The target was a bacterial protein of the lactococcin 972 bacteriocin family: MNKFKRFGVSILSLGLVLALNPVTTFAAEPETSVVTSESNAVGGWSEEDGYFVNPQAYSKAMEDGTTYASPKHTGKAEERTHNGTSQKRAHGWTTWVGKYHYTRARMEDWGAILTDSGRQWGTDGTEAISPWWSFNGDTLGSARTYYGS

The starting design was a 70-residue helical minibinder: NDDDDDDDESLERRRRRQAERRKLYKAVKLFMAALKAGDLVTAAIYYEEIMEFIKKNPKYADKFINYLAQ

Predicted complex (target, then binder):
């Protein structure tokens, strides 16, 4: 009886999500809004997904120049203990010879920005290090890095 | 509870919980992507996974609902 009711609520919840947001704007905006500041990123790395590339942005970046070198990107999370508190930061590095580009490093929690290096621009190698995030009793955060042009 | 003062085990337990947090977030993203694609079968599969996790970790119920409302 309870499992039927909970399963029925789960089905209704899926229907309610669709009914409450009949326009596609909600589904598109949350996905777009979370990544909008880096929607033009060519690629990056995250702890959840590993390395990724945006094929459309990559094609645009390669089309815009006469340079044919492929970018190389490394991202990682770095942890330390500071005064008994766990801290974490994102660290990214990009080499893109002949292309003006950036690297960006952020600590995030479920899409929300915790700390952010901003875009670190350059022409050969760029490096971005987010500020340290201190464990707040709930989240230590997830590291994410980006590169783009 | 004899884990209260264990530095290394406490840190590893924290890392495991944070890794689970990231796995749940990935499942929530996949659920939303399936809904956007109209793939309701796949969406239901991820929804069940999310609900089973929330059953064991009730604090994520509000976090999930708030993420959906964004």
């Amino acid at each position: 009886m309870n499992k039927f009711k909970r399963f029925g609520v789960s089905i209704l919840s899926l229907g309610l999500v669709l009914a409450l947001n009949p326009v596609t704007t909600f589904a598109a905006e949350p996905e777009t809004s979370v990544v909008t500041s880096e929607s033009n990123a060519v690629g990056g790395w995250s702890e959840e997904d590993g390395y990724f590339v945006n094929p459309q942005a990559y094609s645009k970046a390669m089309e815009d120049g006469t340079t044919y070198a492929s970018p190389k990107h490394t991202g990682k999370a770095e942890e330390r203990t500071h005064n008994g508190t766990s801290q974490k930061r994102a660290h990214g590095w990009t080499t893109w010879v002949g292309k003006y580009h950036y690297t960006r490093a952020r600590m995030e929690d479920w899409g929300a920005i915790l700390t952010d290096s901003g875009r670190q621009w350059g022409t050969d190698g760029t490096e971005a290090i987010s500020p340290w995030w201190s464990f707040n009793g709930d989240t230590l955060g997830s590291a994410r890095t980006y590169y783009g042009s | 509870n004899d884990d209260d003062d264990d530095d290394d085990e406490s840190l590893e337990r924290r890392r495991r919980r944070q890794a689970e947090r990231r796995k749940l977030y990935k499942a929530v993203k996949l659920f939303m992507a399936a809904l956007k694609a109209g793939d309701l079968v796949t969406a239901a599969i991820y929804y069940e996974e999310i609900m089973e996790f929330i059953k064991k970790n009730p604090k994520y119920a509000d976090k999930f609902i708030n993420y959906l409302a964004q």

Every structure and outcome here was computed, and no affinity was measured.

The binder's first helix lay across target loops and strands bearing the acidic Glu47, Glu48, Asp49, Asp109 and Asp138, meeting them with arginines and lysines. Its first and third helices both touched the target's Trp110. Each design below added mutations to the best binder so far, called the working design.

## Design 1: positions 14, 29 and 70

With R14Y, K29F and Q70L, predicted engagement was severely impaired. On the binder's first helix, Arg14 had hydrogen-bonded to target Ser86, and Lys29 had formed a salt bridge with target Asp49. Losing two positive charges may have hurt against this acidic surface, but the variant had no reliable pose to inspect.

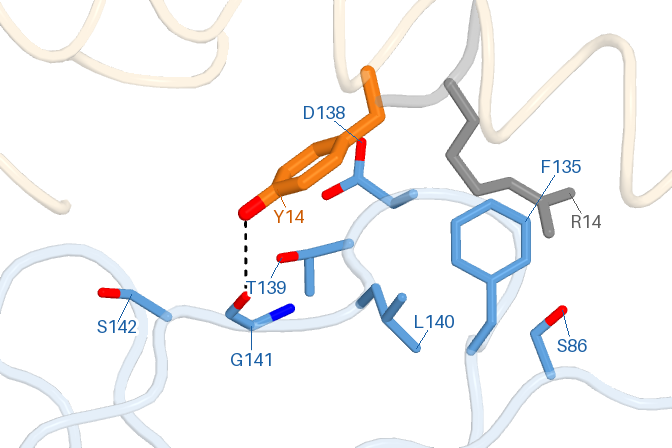
R14Y near target Ser86 and Phe135, with the old side chain gray, the new one orange and target residues blue. Here and below, any dashes link polar atoms that lie close in one sampled model; the text counts only contacts that most of the models share.

## Design 2: positions 35, 47 and 48

Given L35F, Y47Q and E48K, the model expected greatly diminished binding. The original residues, on the first two helices, had only grazed the target's helical stretch. The binder shifted, and its Arg21 lost a hydrogen bond to the backbone of target Asp138. The damage may therefore have been indirect.

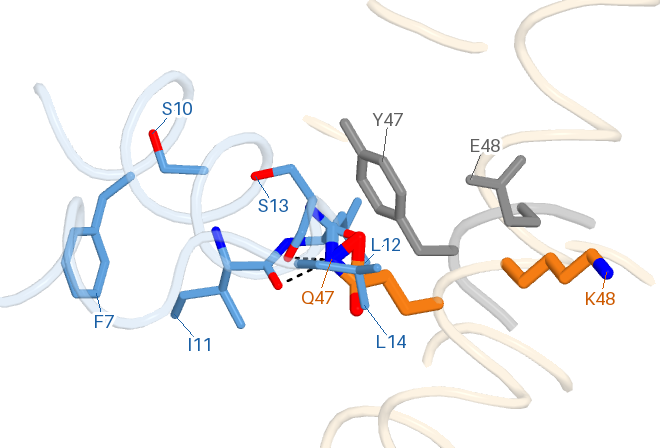
Y47Q and E48K near target Phe7, Ser10 and Ser13.

## Design 3: positions 21, 29 and 36

Once R21M, K29A and K36V were adopted, the binder was predicted to bind about as before, so the working design stayed. Binder Arg21 had bridged to target Asp109 and Asp138. In a different pose, Met21 rested on target Phe135 and Leu140, and binder Ala29 on target Glu48. Nonpolar contact perhaps made up for the lost salt bridges.

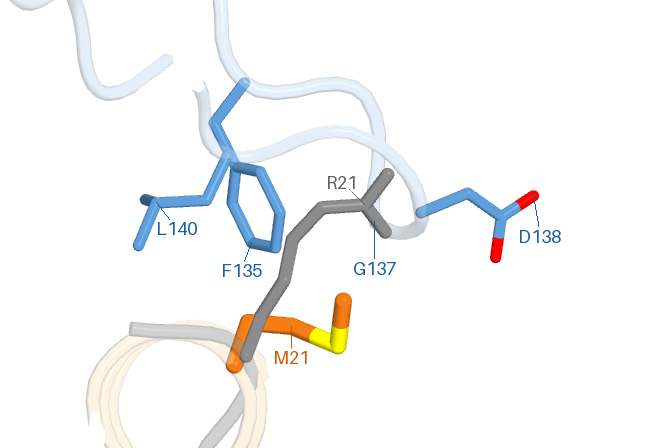
R21M near target Phe135 and Leu140, with the old binder laid onto the new pose.

## Design 4: positions 18, 25 and 68

Q18R, Y25E and L68V sharply compromised predicted affinity, leaving no dependable pose. Binder Gln18 had hydrogen-bonded to the target backbone at Asp138 and Leu140, while binder Tyr25 lay against target Glu48 and Trp110. Glutamate removed that ring and risked repelling the neighboring acid.

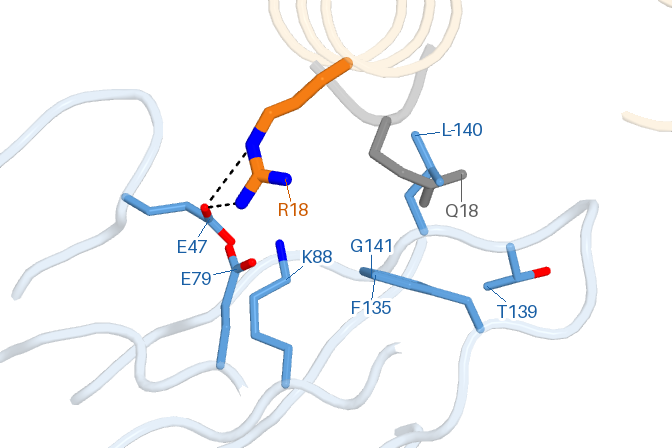
Q18R near target Thr139 and Leu140.

## Design 5: positions 21, 24 and 25

The R21H, L24M and Y25N variant was heavily impaired in predicted binding. All three original residues had touched target Trp110, and the model could no longer place the binder with confidence. Asparagine offers little of tyrosine's flat surface, though its share of the loss was unclear.

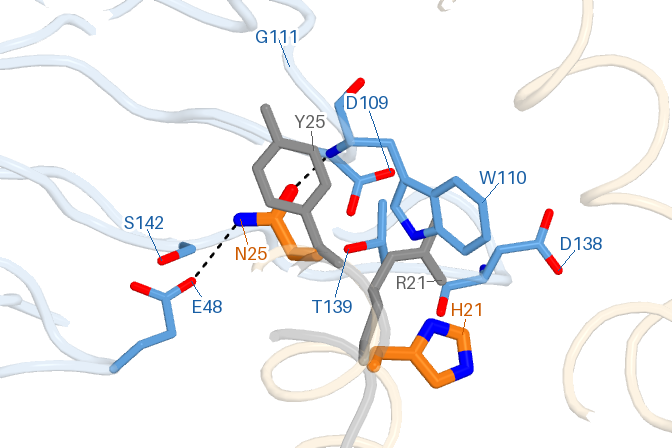
R21H and Y25N near target Glu48, Asp109 and Trp110.

## Design 6: positions 21, 22 and 68

When the binder took on R21I, R22K and L68Y, its modelled engagement fell steeply and its pose became uncertain. Isoleucine could not reproduce the salt bridges of binder Arg21, but neither could the methionine tolerated earlier. Lysine kept the charge with which binder Arg22 had paired with target Glu47, so lost charge was an incomplete explanation.

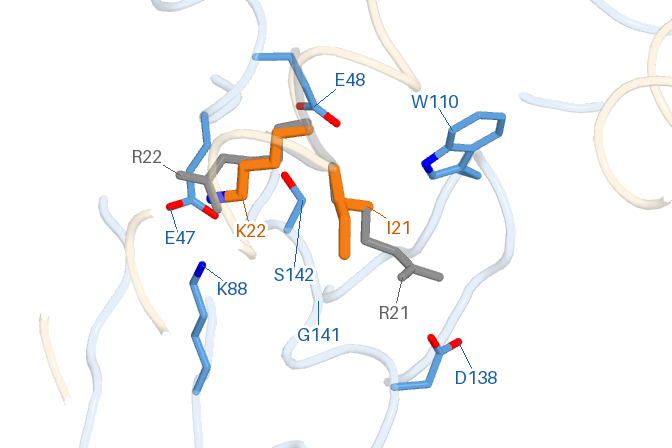
R22K and R21I near target Glu47, Trp110 and Asp138, with the variant laid onto the earlier pose.

## Design 7: positions 63, 67 and 69

Given K63F, Y67V and A69L, expected binding was much diminished, with no convincing pose. On the binder's third helix, Lys63 had paired with target Asp109 and joined Tyr67 against target Trp110. Phenylalanine cannot form that salt bridge, and valine has much less reach than tyrosine.

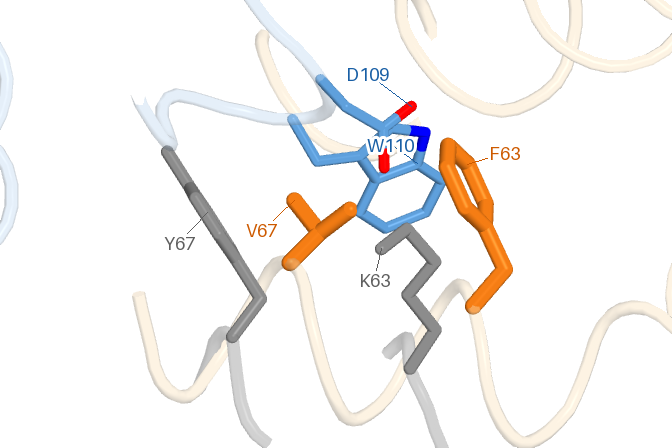
K63F and Y67V near target Asp109 and Trp110, with the variant laid onto the earlier pose.

## Design 8: positions 63, 67 and 70

With K63T, Y67Q and Q70T, the binder was predicted to hold far more loosely, again without a settled pose. Polar replacements served no better than nonpolar ones, suggesting that this patch needed the binder's lysine, its aromatic ring, or both.

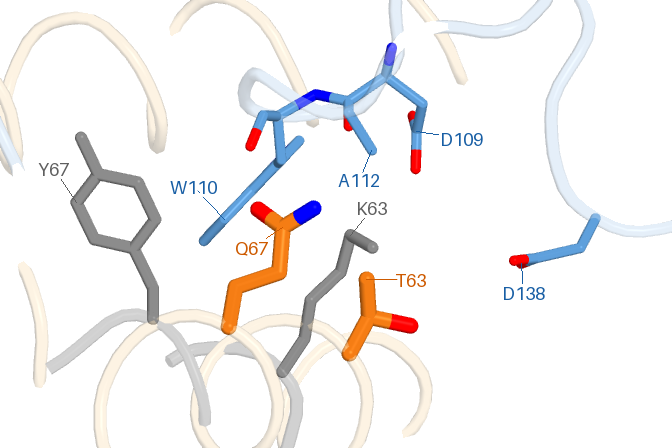
K63T and Y67Q near target Asp109 and Trp110, with the variant laid onto the earlier pose.

## Design 9: positions 22, 64 and 69

R22K, F64L and A69V cut predicted affinity drastically, and no trustworthy pose emerged. Binder Phe64 and Ala69 had only brushed the target. Lysine at 22 had now appeared in two large losses, perhaps because it lacked arginine's flat end for lying against target Glu47, Glu48 and Ser142.

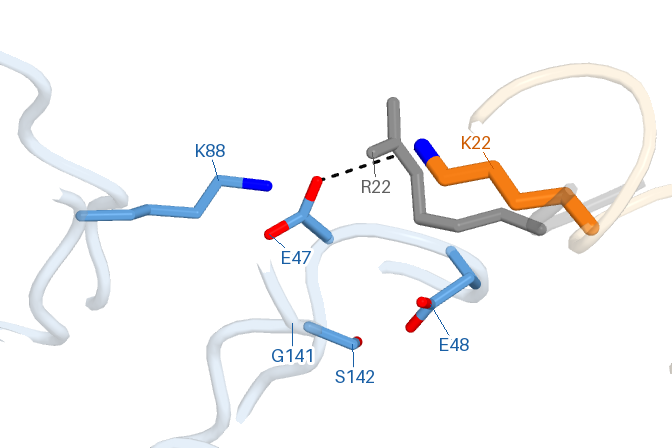
R22K near target Glu47, Glu48 and Ser142.

## Design 10: positions 2, 25 and 61

The D2N, Y25F and A61L variant was improved in predicted binding and became the working design. Binder Phe25 gave up tyrosine's hydrogen bond to target Gly111 but stayed against target Glu48 and Trp110, suggesting that the ring mattered more than the hydroxyl. Binder Lys29 gained a salt bridge to target Glu48. The other mutations made no lasting contact, though they could have contributed indirectly.

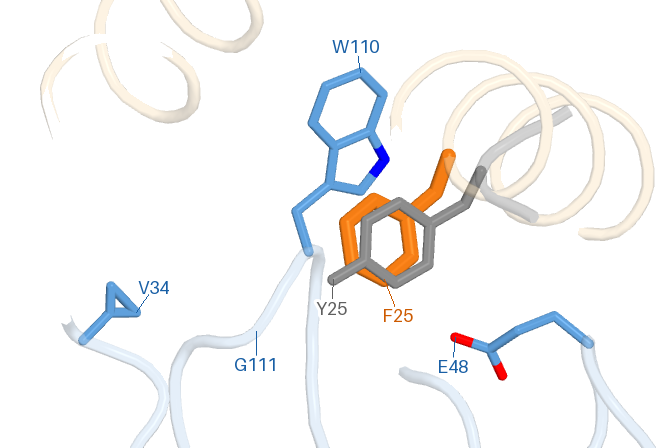
Y25F near target Glu48, Trp110 and Gly111.

## Design 11: positions 3, 6 and 56

After D3S, D6F and K56V, predicted engagement was roughly preserved, and the mutations were not kept. None of the original residues had held the target. Binder Phe6 reached target Gly84, apparently to little effect.

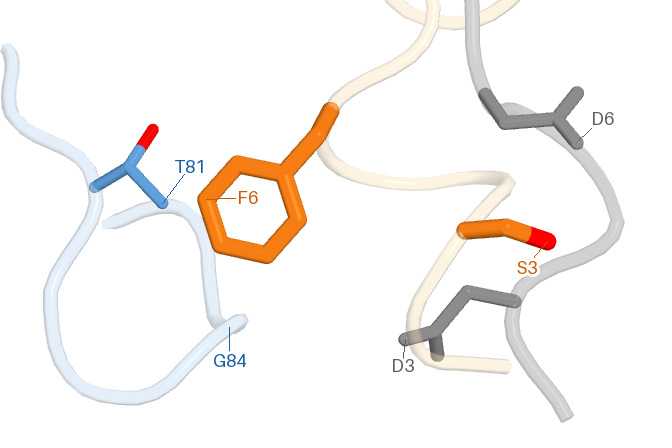
D6F and D3S near target Thr81 and Gly84, with the old binder laid onto the new pose.

## Design 12: positions 21, 22 and 59

Given R21S, R22F and K59R, the model expected improved binding, and all three were carried forward. Binder Ser21 gave up arginine's salt bridges but hydrogen-bonded to target Trp110. Binder Phe22 covered target Glu47, Glu48 and Ser142, losing a salt bridge but also a positive charge close to target Lys88.

As the pose shifted, binder Lys63 joined Arg59 in pairing with target Asp138. The third helix thus served both aspartates that binder Arg21 had released, which may explain why serine sufficed.

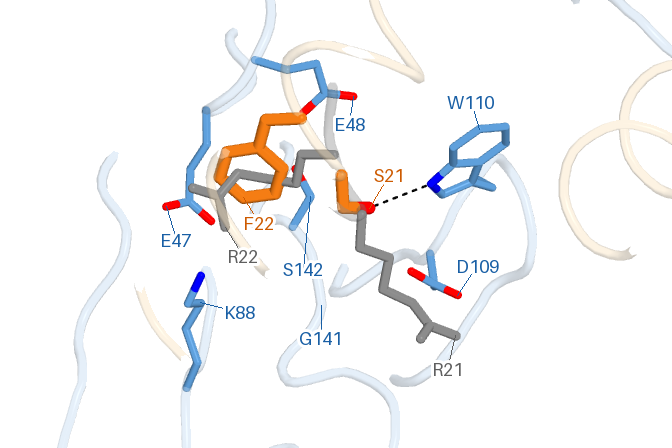
R22F and R21S near target Glu47, Lys88 and Trp110.

## Design 13: positions 17, 63 and 70

Once R17L, K63Q and Q70E were introduced, predicted binding was far looser and the pose unresolved. Binder Lys63 had been bridging target Asp109 and Asp138, which neutral glutamine cannot do. All three mutations also made the binder more negative, probably a poor match for this site.

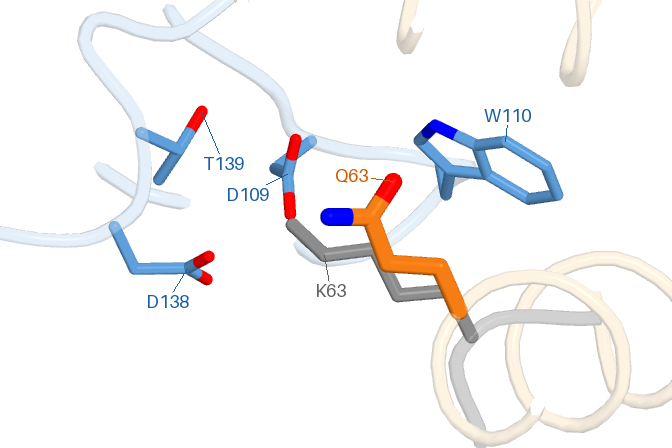
K63Q near target Asp109, Trp110 and Asp138, with the variant laid onto the earlier pose.

## Design 14: positions 14, 25 and 47

R14W, F25L and Y47S compromised predicted affinity. Binder Trp14 settled on target Phe135, and Leu25 kept phenylalanine's partners, though without a ring. The clearest loss was on the binder's second helix, where Tyr47 had covered target Ser13, Leu14 and Val17. Serine was probably too short to reach them.

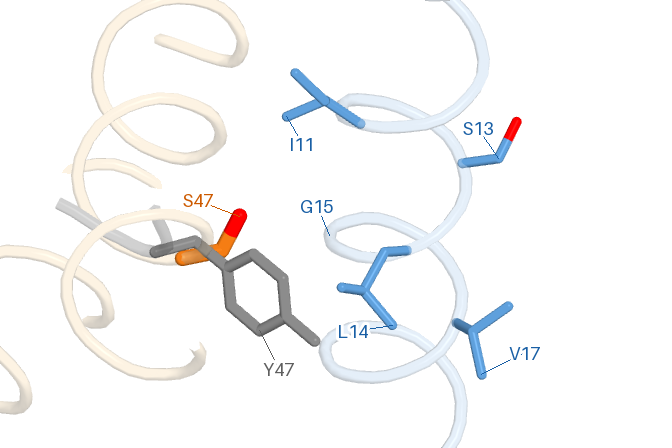
Y47S near target Ser13, Leu14 and Val17.

## Design 15: positions 6, 7 and 24

In predicted binding, the D6F, D7E and L24V variant was improved, making it the working design. Binder positions 6 and 7 had no steady partners, while Val24 still touched target Trp110. The pose shifted, bringing binder Phe53 and Phe64 onto that tryptophan and Tyr67 onto target Gly111. The smaller valine may have let these rings close in, although it was never tested alone.

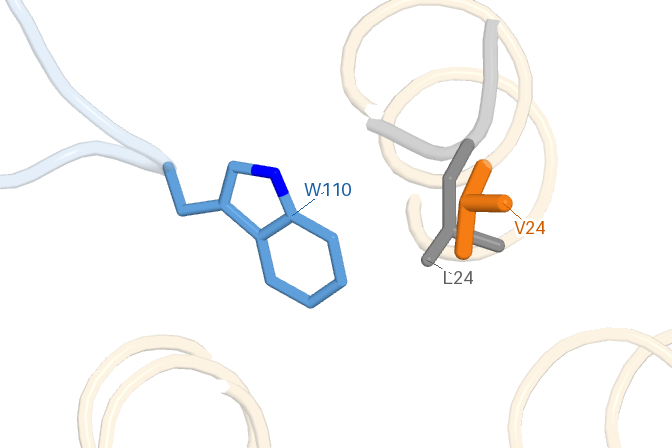
L24V beside target Trp110.

## Design 16: positions 22, 53 and 57

With F22H, F53K and N57F, engagement was predicted to be impaired. Binder His22 no longer reached target Glu47, and Lys53 abandoned target Trp110. Binder Phe64 and Tyr67 also lost their new contacts, suggesting that the aromatic cluster depended on a precise fit.

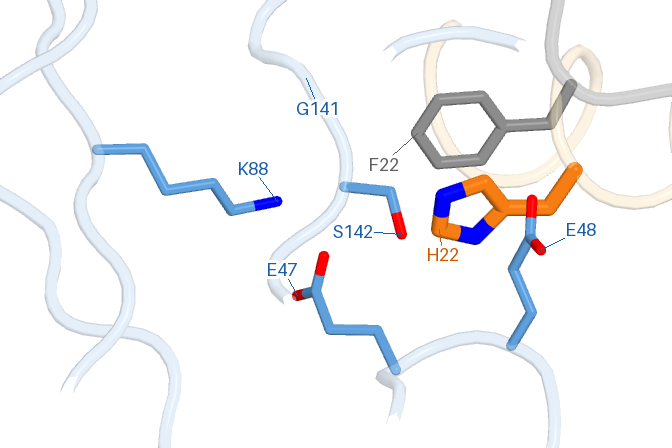
F22H near target Glu47, Glu48 and Ser142.

## Design 17: positions 35, 48 and 53

Given L35V, E48K and F53M, the model expected diminished binding. Binder Val35 lost a faint contact with target Leu18, and reversing the charge of binder Glu48 broke its salt bridge to target Arg6. Though nonpolar, binder Met53 did not hold target Trp110, and binder Phe64 slipped off it again.

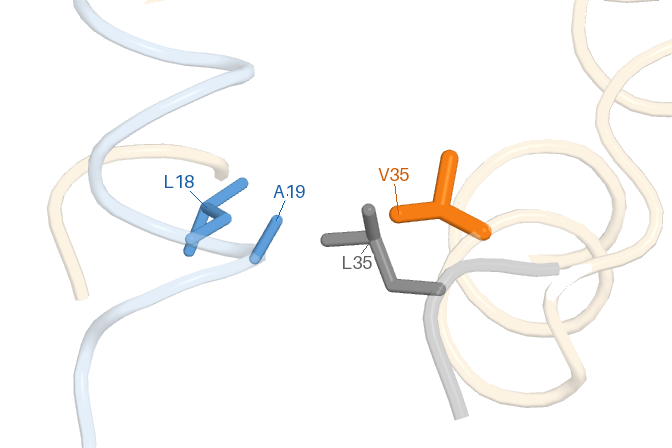
L35V near target Leu18 and Ala19.

## The resulting binder

Design 15 was the best overall, with a confidently modelled interface and far better predicted binding than the start. It carried D2N, D6F, D7E, R21S, R22F, L24V, Y25F, K59R and A61L.

Its sequence was: NNDDDFEDESLERRRRRQAESFKVFKAVKLFMAALKAGDLVTAAIYYEEIMEFIKKNPRYLDKFINYLAQ

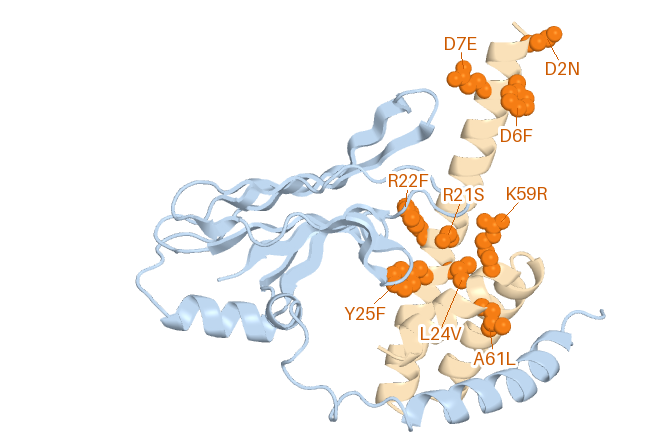
The final complex, with the target pale blue, the binder pale orange and side chains that differ from the start as orange spheres.

## What the target wants

Because mutations came in groups, these preferences are inferences. Above all, the predictions favored enclosing target Trp110 with the binder's aromatic Phe25, Phe53, Tyr60 and Phe64, alongside compact Val24 and Val28 and a hydrogen bond from Ser21. Binder Tyr67 extended this cluster to target Gly111.

They also favored well-placed positive charge, with binder Lys63 reaching target Asp109 and Asp138, Arg59 reaching Asp138, and Lys29 reaching Asp49. Elsewhere, binder Phe22 suited the surface near target Glu47 and Lys88, while polar Arg14, Arg17 and Gln18 supplied hydrogen bonds. Against the target's helical stretch, the model preferred the binder's large Tyr47 and acidic Glu48.

The changes to avoid were those that accompanied predicted losses: replacing binder Lys63, removing the rings at 25, 47, 53 or 67, and putting lysine at 22 or 48.